The target here is an S-adenosyl-l-methionine hydroxide adenosyltransferase from Planctomycetia, an enzyme of the family that uses water to split S-adenosyl-l-methionine into adenosine and methionine. The sequence shown may be only one domain of it.

Target: MANRIDGQVTAIDSFGNLITDITREMLAGVPTDETVGVYCDEHETRGIFNAYADQPPMTLIALIGAQDCLELAIVEDSAKIMLGVRVGTPVQVKW

The binder is a nanobody, and both chains are numbered sequentially from their first residue. The modelled site on the target combines two surfaces. One is greasy: M58, T59 and L60 on a strand, with P56 and P57 leading into it and I74, M82 and L83 nearby. The other is acidic: E42 and E44 flank H43, with E34 close by. In the starting model, the binder's CDR3 runs along both surfaces, while CDR1 and CDR2 sit around M58.

Starting design: EVQLVESGGGVVQPGGSLRLSCVASRIGYILPNMAWYRQTPGNQRDWLATIILSGRTYYADSVKGRFTVSRDNAKNTVYLQMNSLRPEDTALYYCRDLLRSYWGQGTLVTVSS

Predicted starting complex, target first:
């Protein structure tokens, strides 16, 4: 079995964060450290955080947000604007 | 596959200066949100500075006033100007693509008398 989850961007919040349909339940048993890659278009981030991480400004991160779904965010900026993605854009988690 | 390549490291006396460069190996790859980090043996990589495509910059408190990150978009190159170097600045210096998690191989800076 490949270690892979496929989903997509389902919503963009008022901060420009990309909310996906990949749930906390779907991520059960998936590592959260840097062995896990989260991919959207040509962009990639390593690791999944439970909350906003203390990462440098303008860094792409993945986290599990308030709706218990995987989100993509840019620290101190808008992921929608920086990545230029829209609702329906595919997202993959690979480990 | 994109490779980031740092250069400009070397040995310098305390109080000296060095300028590091970071380029991408692939023709047509535009450096996006780029950061400089450094690492000493046995420690995690420390973030130093970030520059985005527009030229806006961000700095760690530990290097503000001594280090300047810049870019030349015509040359698709990011720089780190390091002034007033101290022995504790001795480290392996990396550039990183913050949107794709690419790292360079590092360039060594040694500050010693």
């Amino acid at each position: 079995m490949a270690n892979r989850i496929d989903g997509q961007v389902t919503a963009i919040d008022s901060f420009g964060n990309l909310i996906t349909d990949i749930t906390r339940e779907m991520l059960a048993g998936v590592p959260t450290d840097e062995t896990v890659g989260v991919y959207c278009d040509e962009h990639e981030t390593r690791g999944i955080f439970n909350a906003y991480a203390d990462q440098p400004p303008m860094t792409l991160i993945a986290l599990i947000g308030a709706q218990d779904c995987l989100e993509l965010a840019i620290v101190e900026d808008s992921a929608k604007i920086m990545l230029g993605v829209r609702v329906g854009t595919p997202v993959q988690v690979k480990w | 596959e994109v490779q980031l390549v740092e250069s400009g490291g070397g040995v310098v006396q305390p109080g000296g200066s060095l300028r590091l460069s970071c380029v991408a190996s692939r023709i047509g790859y535009i450096l996006p949100n780029m950061a400089w980090y450094r690492q000493t043996p046995g420690n995690q990589r420390d973030w130093l500075a970030t520059i985005i495509l527009s030229g806006r910059t961000y700095y760690a408190d530990s290097v503000k006033g001594r280090f300047t990150v810049s870019r030349d978009n015509a040359k698709n190159t990011v720089y780190l100007q390091m002034n007033s170097l101290r022995p504790e600045d001795t480290a392996l210096y990396y550039c990183r693509d913050l949107l794709r998690s690419y790292w360079g191989q590092g360039t060594l800076v040694t500050v010693s008398s």

Nothing here was tested at the bench: the structures and the outcomes alike are computed by a prediction model. Each mutant is compared with the parent, meaning the best design so far.

Q: Y58 in CDR2 lies against the target's P57 and M58, and R96 in CDR3 only grazes Q55 and T59. What if both become leucine, as Y58L and R96L?

A: The double mutant is predicted to weaken binding greatly, so the parent stays. The model finds no reliable placement for either leucine. Losing the aromatic ring beside P57 may matter, but the pair can't be separated here.

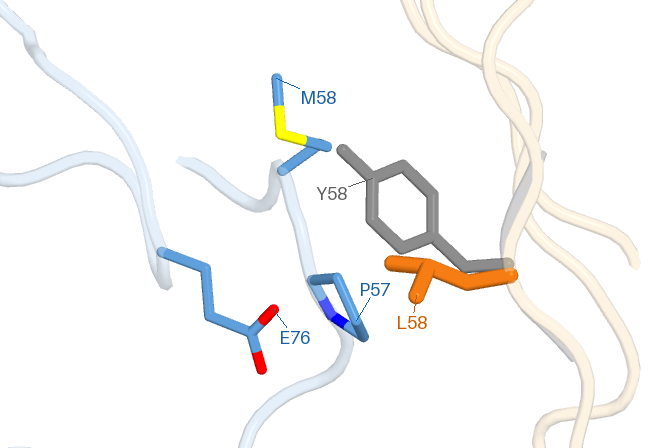
Y58L near the target's P57, M58 and E76, with the old side chain in gray, the new one in orange and the target's residues in blue. In every panel, a dashed line is a polar contact in that particular model; the text goes by what most predictions agree on, which may be fewer bonds.

Q: R100 in CDR3 forms a salt bridge with the target's E42 and also hydrogen-bonds to that residue's backbone. What does the shorter, uncharged threonine of R100T do?

A: It comes out behind in the prediction, and the parent is kept. T100 makes only slight contact with E42, H43 and E44. The likely reason is charge: threonine has none to offer the acidic E42.

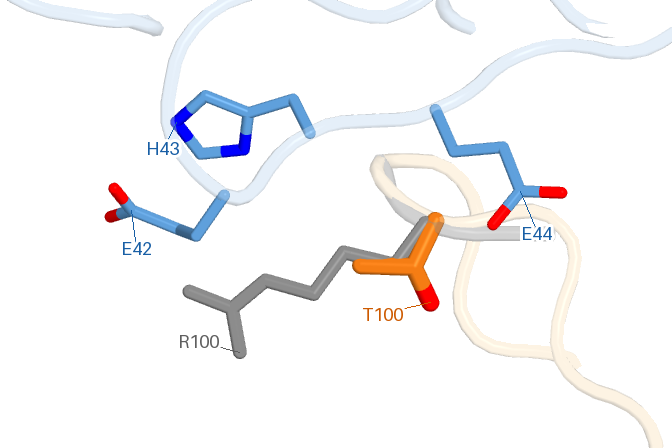
R100T beside the target's E42, H43 and E44.

Q: Position 58 again, this time alone. Y58 still rests on the target's P57 and M58; how does asparagine, Y58N, compare?

A: This mutant is expected to be a much weaker binder, and the parent is unchanged. N58 has no dependable position in the model. Asparagine is small and polar, with no ring to lay against a proline and a methionine, which probably explains the drop.

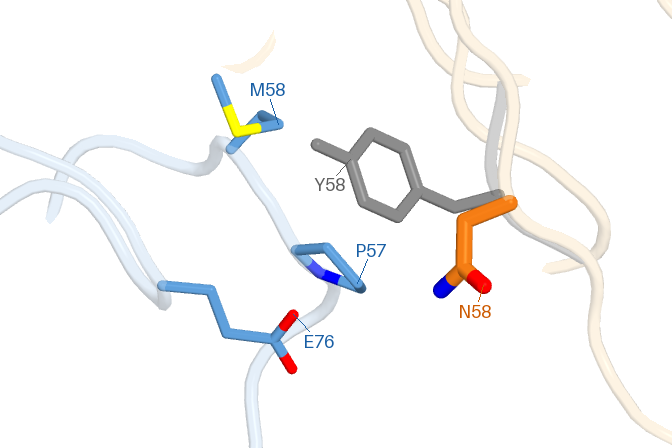
Y58N near the target's P57, M58 and E76.

Q: L98 in CDR3 packs against the target's M58 and T59, while its backbone pairs with the backbone of L60. What happens with a lysine, L98K?

A: The substitution is computed to be highly unfavorable, and the parent stands. The model can't place K98 with confidence. A charged side chain is probably a poor match for the greasy surface around M58.

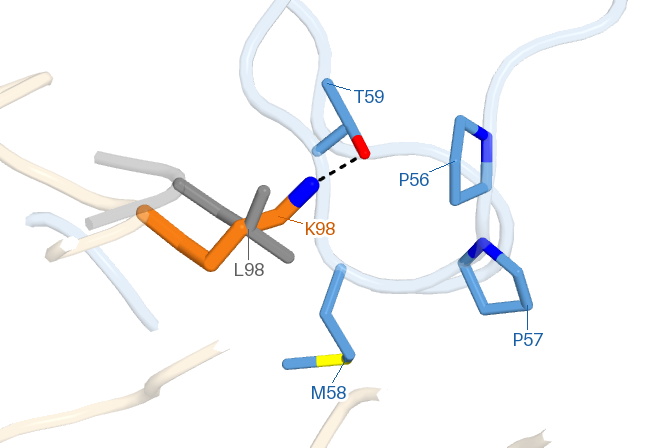
L98K near the target's P56, P57, M58 and T59.

Q: If charge is one variable at position 98, size is another. L98Y puts a large aromatic residue where leucine touches the target's M58 and T59. How does it fare?

A: Binding is again predicted to weaken greatly, so leucine stays in the parent. Y98 also lacks a trustworthy pose. Tyrosine is much bulkier than leucine, and the space here may not accommodate it.

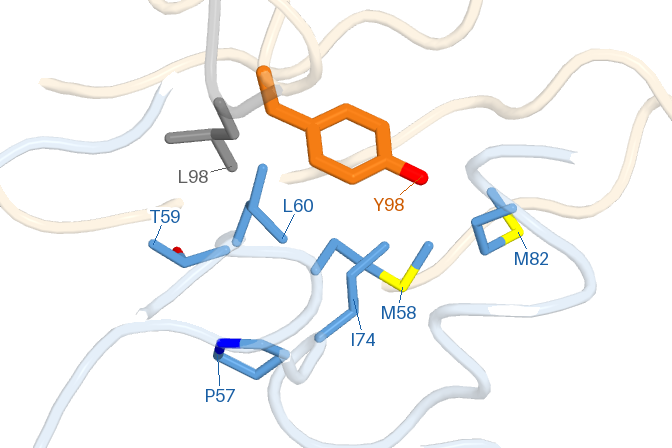
L98Y among the target's P57, M58, T59, L60, I74 and M82.

Q: P32 in CDR1 makes no steady contact with the target. What does a long, positively charged side chain do there, as P32R?

A: It comes out ahead in the prediction, and P32R is carried forward into a new parent. R32 forms a salt bridge with the target's E42 and a hydrogen bond to H43, although L99 of the binder no longer packs on L83. Opposite charges meeting at E42 are the probable source of the gain.

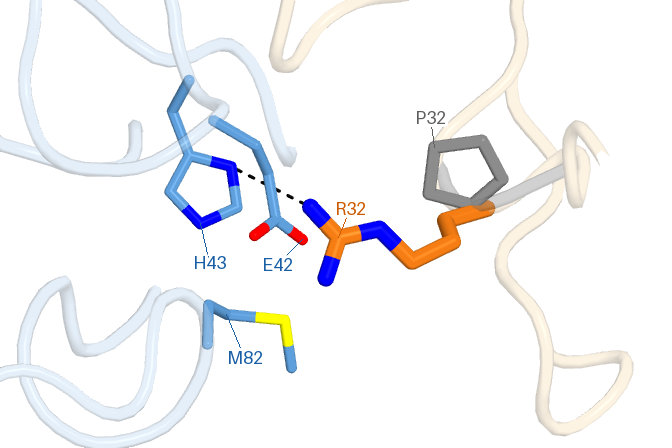
P32R beside the target's E42, H43 and M82.

Q: N33 in CDR1 packs on the target's M58 and hydrogen-bonds to its backbone, and I52 in CDR2 packs on the same methionine. What do N33K and I52V do together?

A: The pair is expected to make a far weaker binder, and the parent is retained. Neither new residue is placed reliably. Lysine brings a charge to a greasy spot and valine is slightly smaller than isoleucine, but the mutant doesn't show which change does the harm.

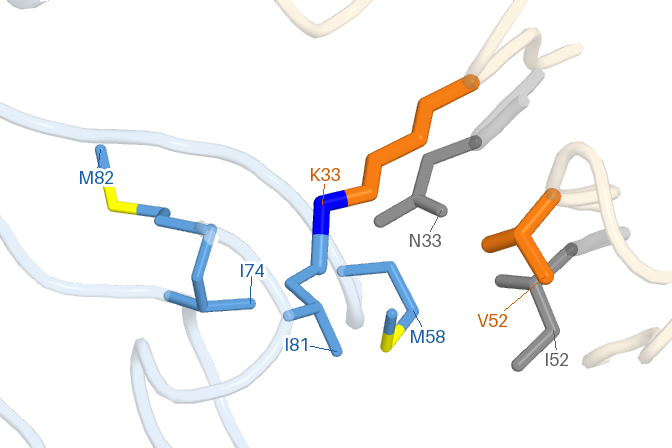
N33K and I52V near the target's M58, I74, I81 and M82.

Q: T50 in CDR2 packs on the target's M58, and the backbone of L99 in CDR3 pairs with that of E44. What follows from T50R combined with L99Q?

A: A large loss of binding is predicted, leaving the parent as it was. Both new side chains lack a clear position. Each swap puts a more polar residue near greasy target residues, which may be the problem, though their shares remain unknown.

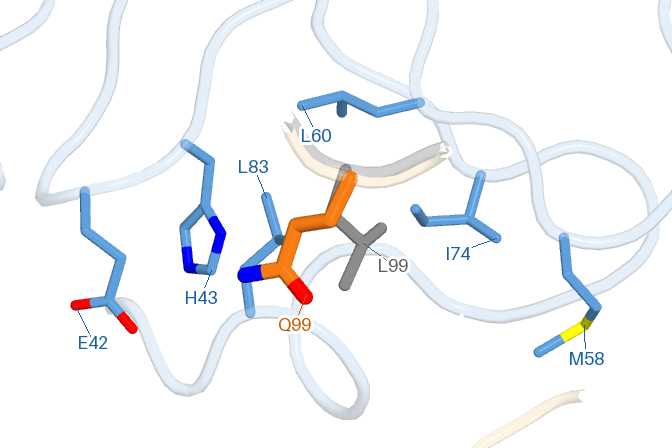
L99Q near the target's E42, H43, M58, L60, I74 and L83.

Q: L99 can also be changed by itself. L99I keeps the side chain greasy and the same size but moves its branch point. What does that do to a residue whose listed contact is the backbone pairing with the target's E44?

A: In this parent it is computed to be strongly unfavorable, so it isn't kept. I99 packs on H43, L60 and L83, yet the backbone hydrogen bond with E44 disappears. The added greasy contact may not make up for that loss.

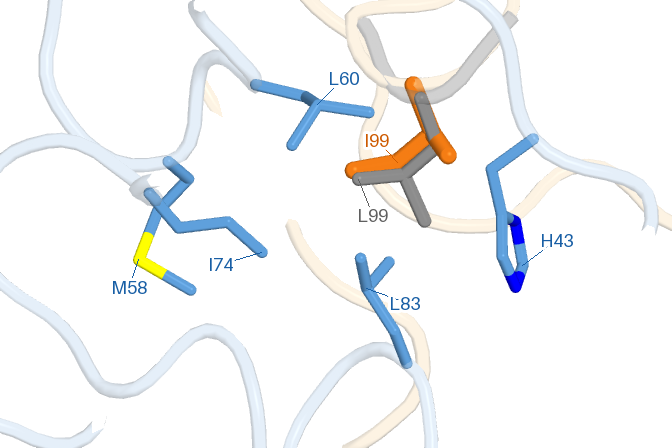
L99I among the target's H43, M58, L60, I74 and L83.

Q: What if L98, which packs on the target's M58 and T59, shrinks to glycine while R100, in its salt bridge with E42, becomes threonine? The mutant carries L98G and R100T.

A: It falls far behind in the prediction, and the parent holds. G98 keeps the backbone bond with L60 but loses the side-chain packing, and T100 scarcely meets E42 and E44. New contacts from L99 to I74 and L83, and from S101 to E44, don't offset this. Lost packing and lost charge are both plausible causes.

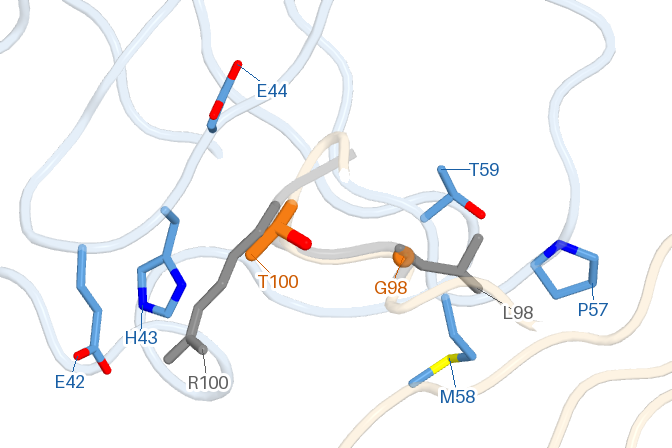
L98G and R100T near the target's E42, H43, E44, P57, M58 and T59.

Q: Phenylalanine is aromatic like tyrosine but has no hydroxyl group. Does L98F suit the place where leucine packs on the target's M58 and T59?

A: Binding is predicted to be much weaker, and the parent keeps L98. F98 gets no confident placement. Since this residue is entirely greasy, polarity can't be the objection; its bulk is the likelier one.

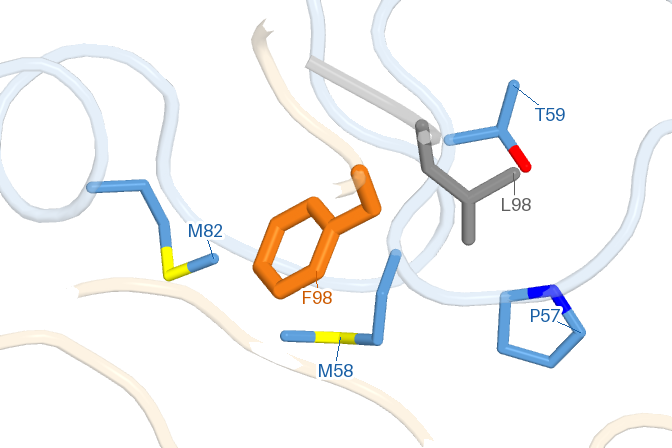
L98F near the target's P57, M58, T59 and M82.

Q: R96 brushes the target's Q55 and T59, and L99 holds its backbone bond with E44. What do R96P and L99M do as a pair?

A: This mutant is expected to be a far weaker binder, so the parent remains. M99 keeps the bond to E44 and adds packing on I74, M82 and L83, S101 gains contact with E44, and P96 touches nothing steadily. These contacts don't explain the result.

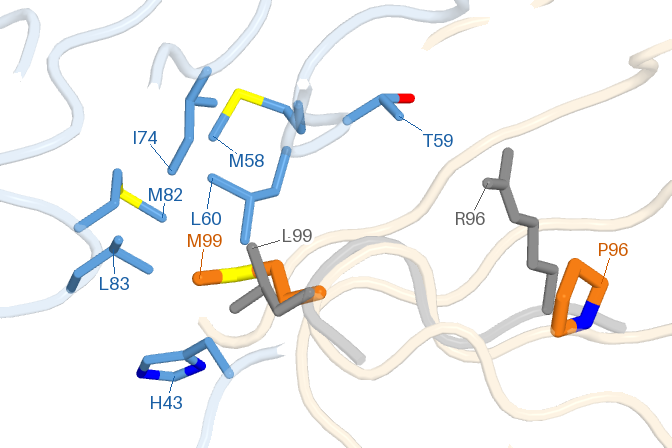
L99M and R96P near the target's H43, M58, T59, L60, I74, M82 and L83.

Q: Can a polar but neutral side chain replace R100, which forms a salt bridge with the target's E42? The substitution is R100Q.

A: It is computed to be unfavorable, and arginine stays in the parent. Q100 hydrogen-bonds to the backbone of E42 and to H43, so polar contact survives. The positive charge does not, and that is the likely cost beside an acidic residue.

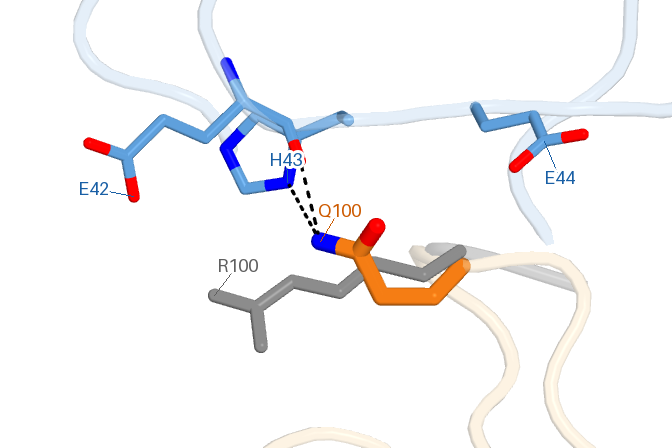
R100Q beside the target's E42, H43 and E44.

Q: Y58 packs on the target's P57 and M58, and S101 in CDR3 packs on R46. What happens when Y58H and S101W arrive together?

A: The double mutant is predicted to strengthen binding, and both substitutions enter the new parent. H58 still packs on P57 but no longer on M58, while W101 spreads over E34, E44, T45 and R46. Tryptophan's large surface is a plausible contributor, though the pair was never split.

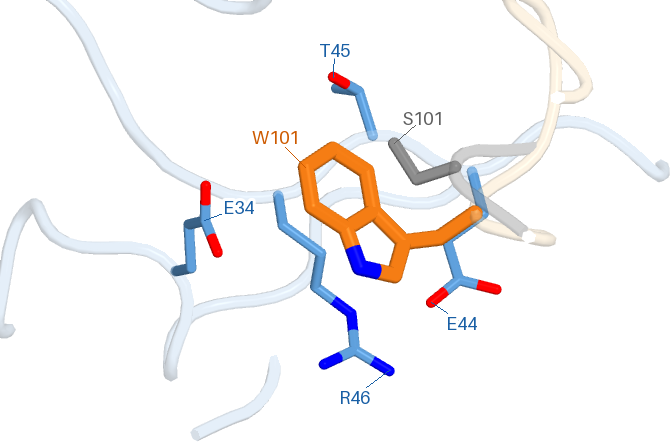
S101W among the target's E34, E44, T45 and R46.

Q: With W101 in place, what does a larger side chain do at position 99? L99F replaces the leucine whose backbone pairs with the target's E44.

A: It trails the parent by a wide margin in the prediction and is dropped. F99 keeps the backbone bond and packs on M58, L60, I74, M82 and L83. Meanwhile R32 loses E42 and H43, and N33 loses its bond to the backbone of M58. The bulky ring may be displacing its neighbors.

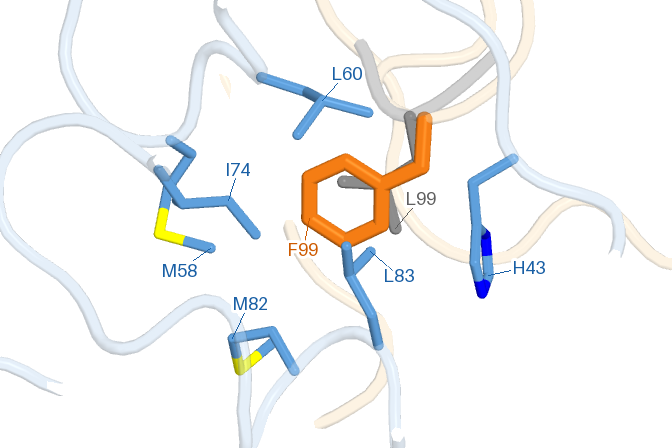
L99F among the target's H43, M58, L60, I74, M82 and L83.

Q: R100 now packs on the target's E42 and hydrogen-bonds to its backbone. How does a greasy residue, R100V, do instead?

A: A weaker binder is expected, so the parent is unchanged. V100 has only slight contact with E42, H43 and E44, although the backbone of W101 gains a bond with that of E44. Valine offers neither charge nor polarity to an acidic neighbor, a likely reason for the loss.

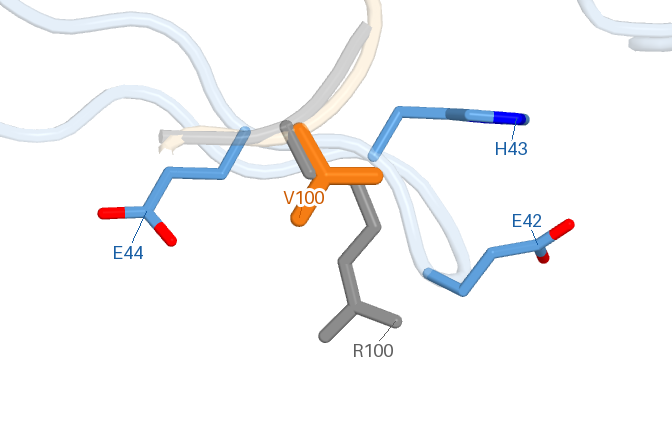
R100V beside the target's E42, H43 and E44.

Q: L99I returns, now in a parent that carries H58 and W101. L99 still pairs through its backbone with the target's E44. Does the background change the answer?

A: Yes: this time the substitution is computed to be favorable, and L99I joins the parent. I99 packs on H43, L60 and L83 as before, but now the backbone bond with E44 is kept. R32 gains a bond to the backbone of M82 and W101 one to E44, while R100 loses its bond to the backbone of E42. Keeping the E44 pairing probably makes the difference.

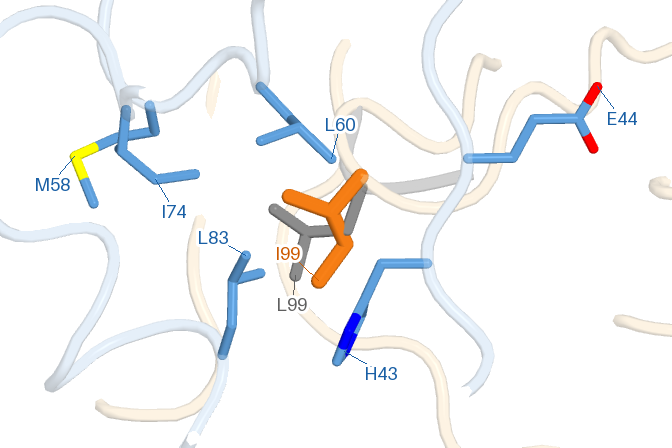
L99I among the target's H43, E44, M58, L60, I74 and L83.

Q: R32 holds the target's E42, H43 and the backbone of M82, and N33 bonds to the backbone of M58. What if both become proline, as R32P and N33P?

A: Binding is predicted to weaken greatly, and the parent stays. P32 makes no steady contact, and P33 packs on M58 and M82. R100 regains a salt bridge with E42, but R56 loses its own with D77 and W101 its backbone bond with E44. Proline can't replace the charge of R32 or the polar group of N33, which fits the drop.

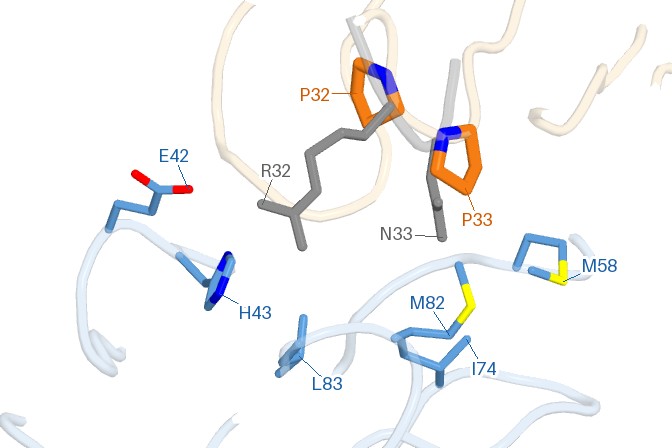
N33P and R32P near the target's E42, H43, M58, I74, M82 and L83.

The last parent is therefore the overall best. It differs from the starting design by P32R, Y58H, L99I and S101W, and is predicted to bind far more strongly.

Final design: EVQLVESGGGVVQPGGSLRLSCVASRIGYILRNMAWYRQTPGNQRDWLATIILSGRTHYADSVKGRFTVSRDNAKNTVYLQMNSLRPEDTALYYCRDLIRWYWGQGTLVTVSS

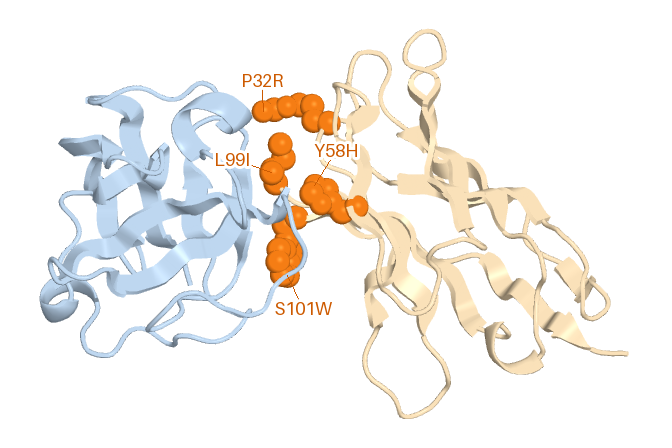
The whole final complex, with the target in pale blue, the binder in pale orange and the side chains that differ from the start as orange spheres.

What does this target want from a binder? The predictions favor positive charge facing E42. Arginine at 32 helps when added alone, and at 100 threonine, glutamine and valine each do worse than arginine. Against M58 and T59, they favor a mid-sized greasy residue at 98: leucine outranks lysine, tyrosine and phenylalanine, and glycine also fails, though only alongside R100T.

Position 99 wants a greasy side chain that leaves the backbone pairing with E44 intact. Isoleucine does this only once H58 and W101 are present, and phenylalanine seems too big. Methionine and glutamine also do badly, but each was tried with a second change. At 58, a ring against P57 looks useful: asparagine is far worse than tyrosine, while histidine is accepted alongside W101. That tryptophan covers E34, E44, T45 and R46, but its separate worth is unknown.

N33, T50 and I52 surround M58 and are best left alone for now, a tentative lesson because they were changed only in combinations. W47, against P56 and P57, and R56, paired with D77, were never varied. Above all, the predictions advise against removing the charge near E42, against crowding position 98, and against judging a substitution at 99 by its packing alone.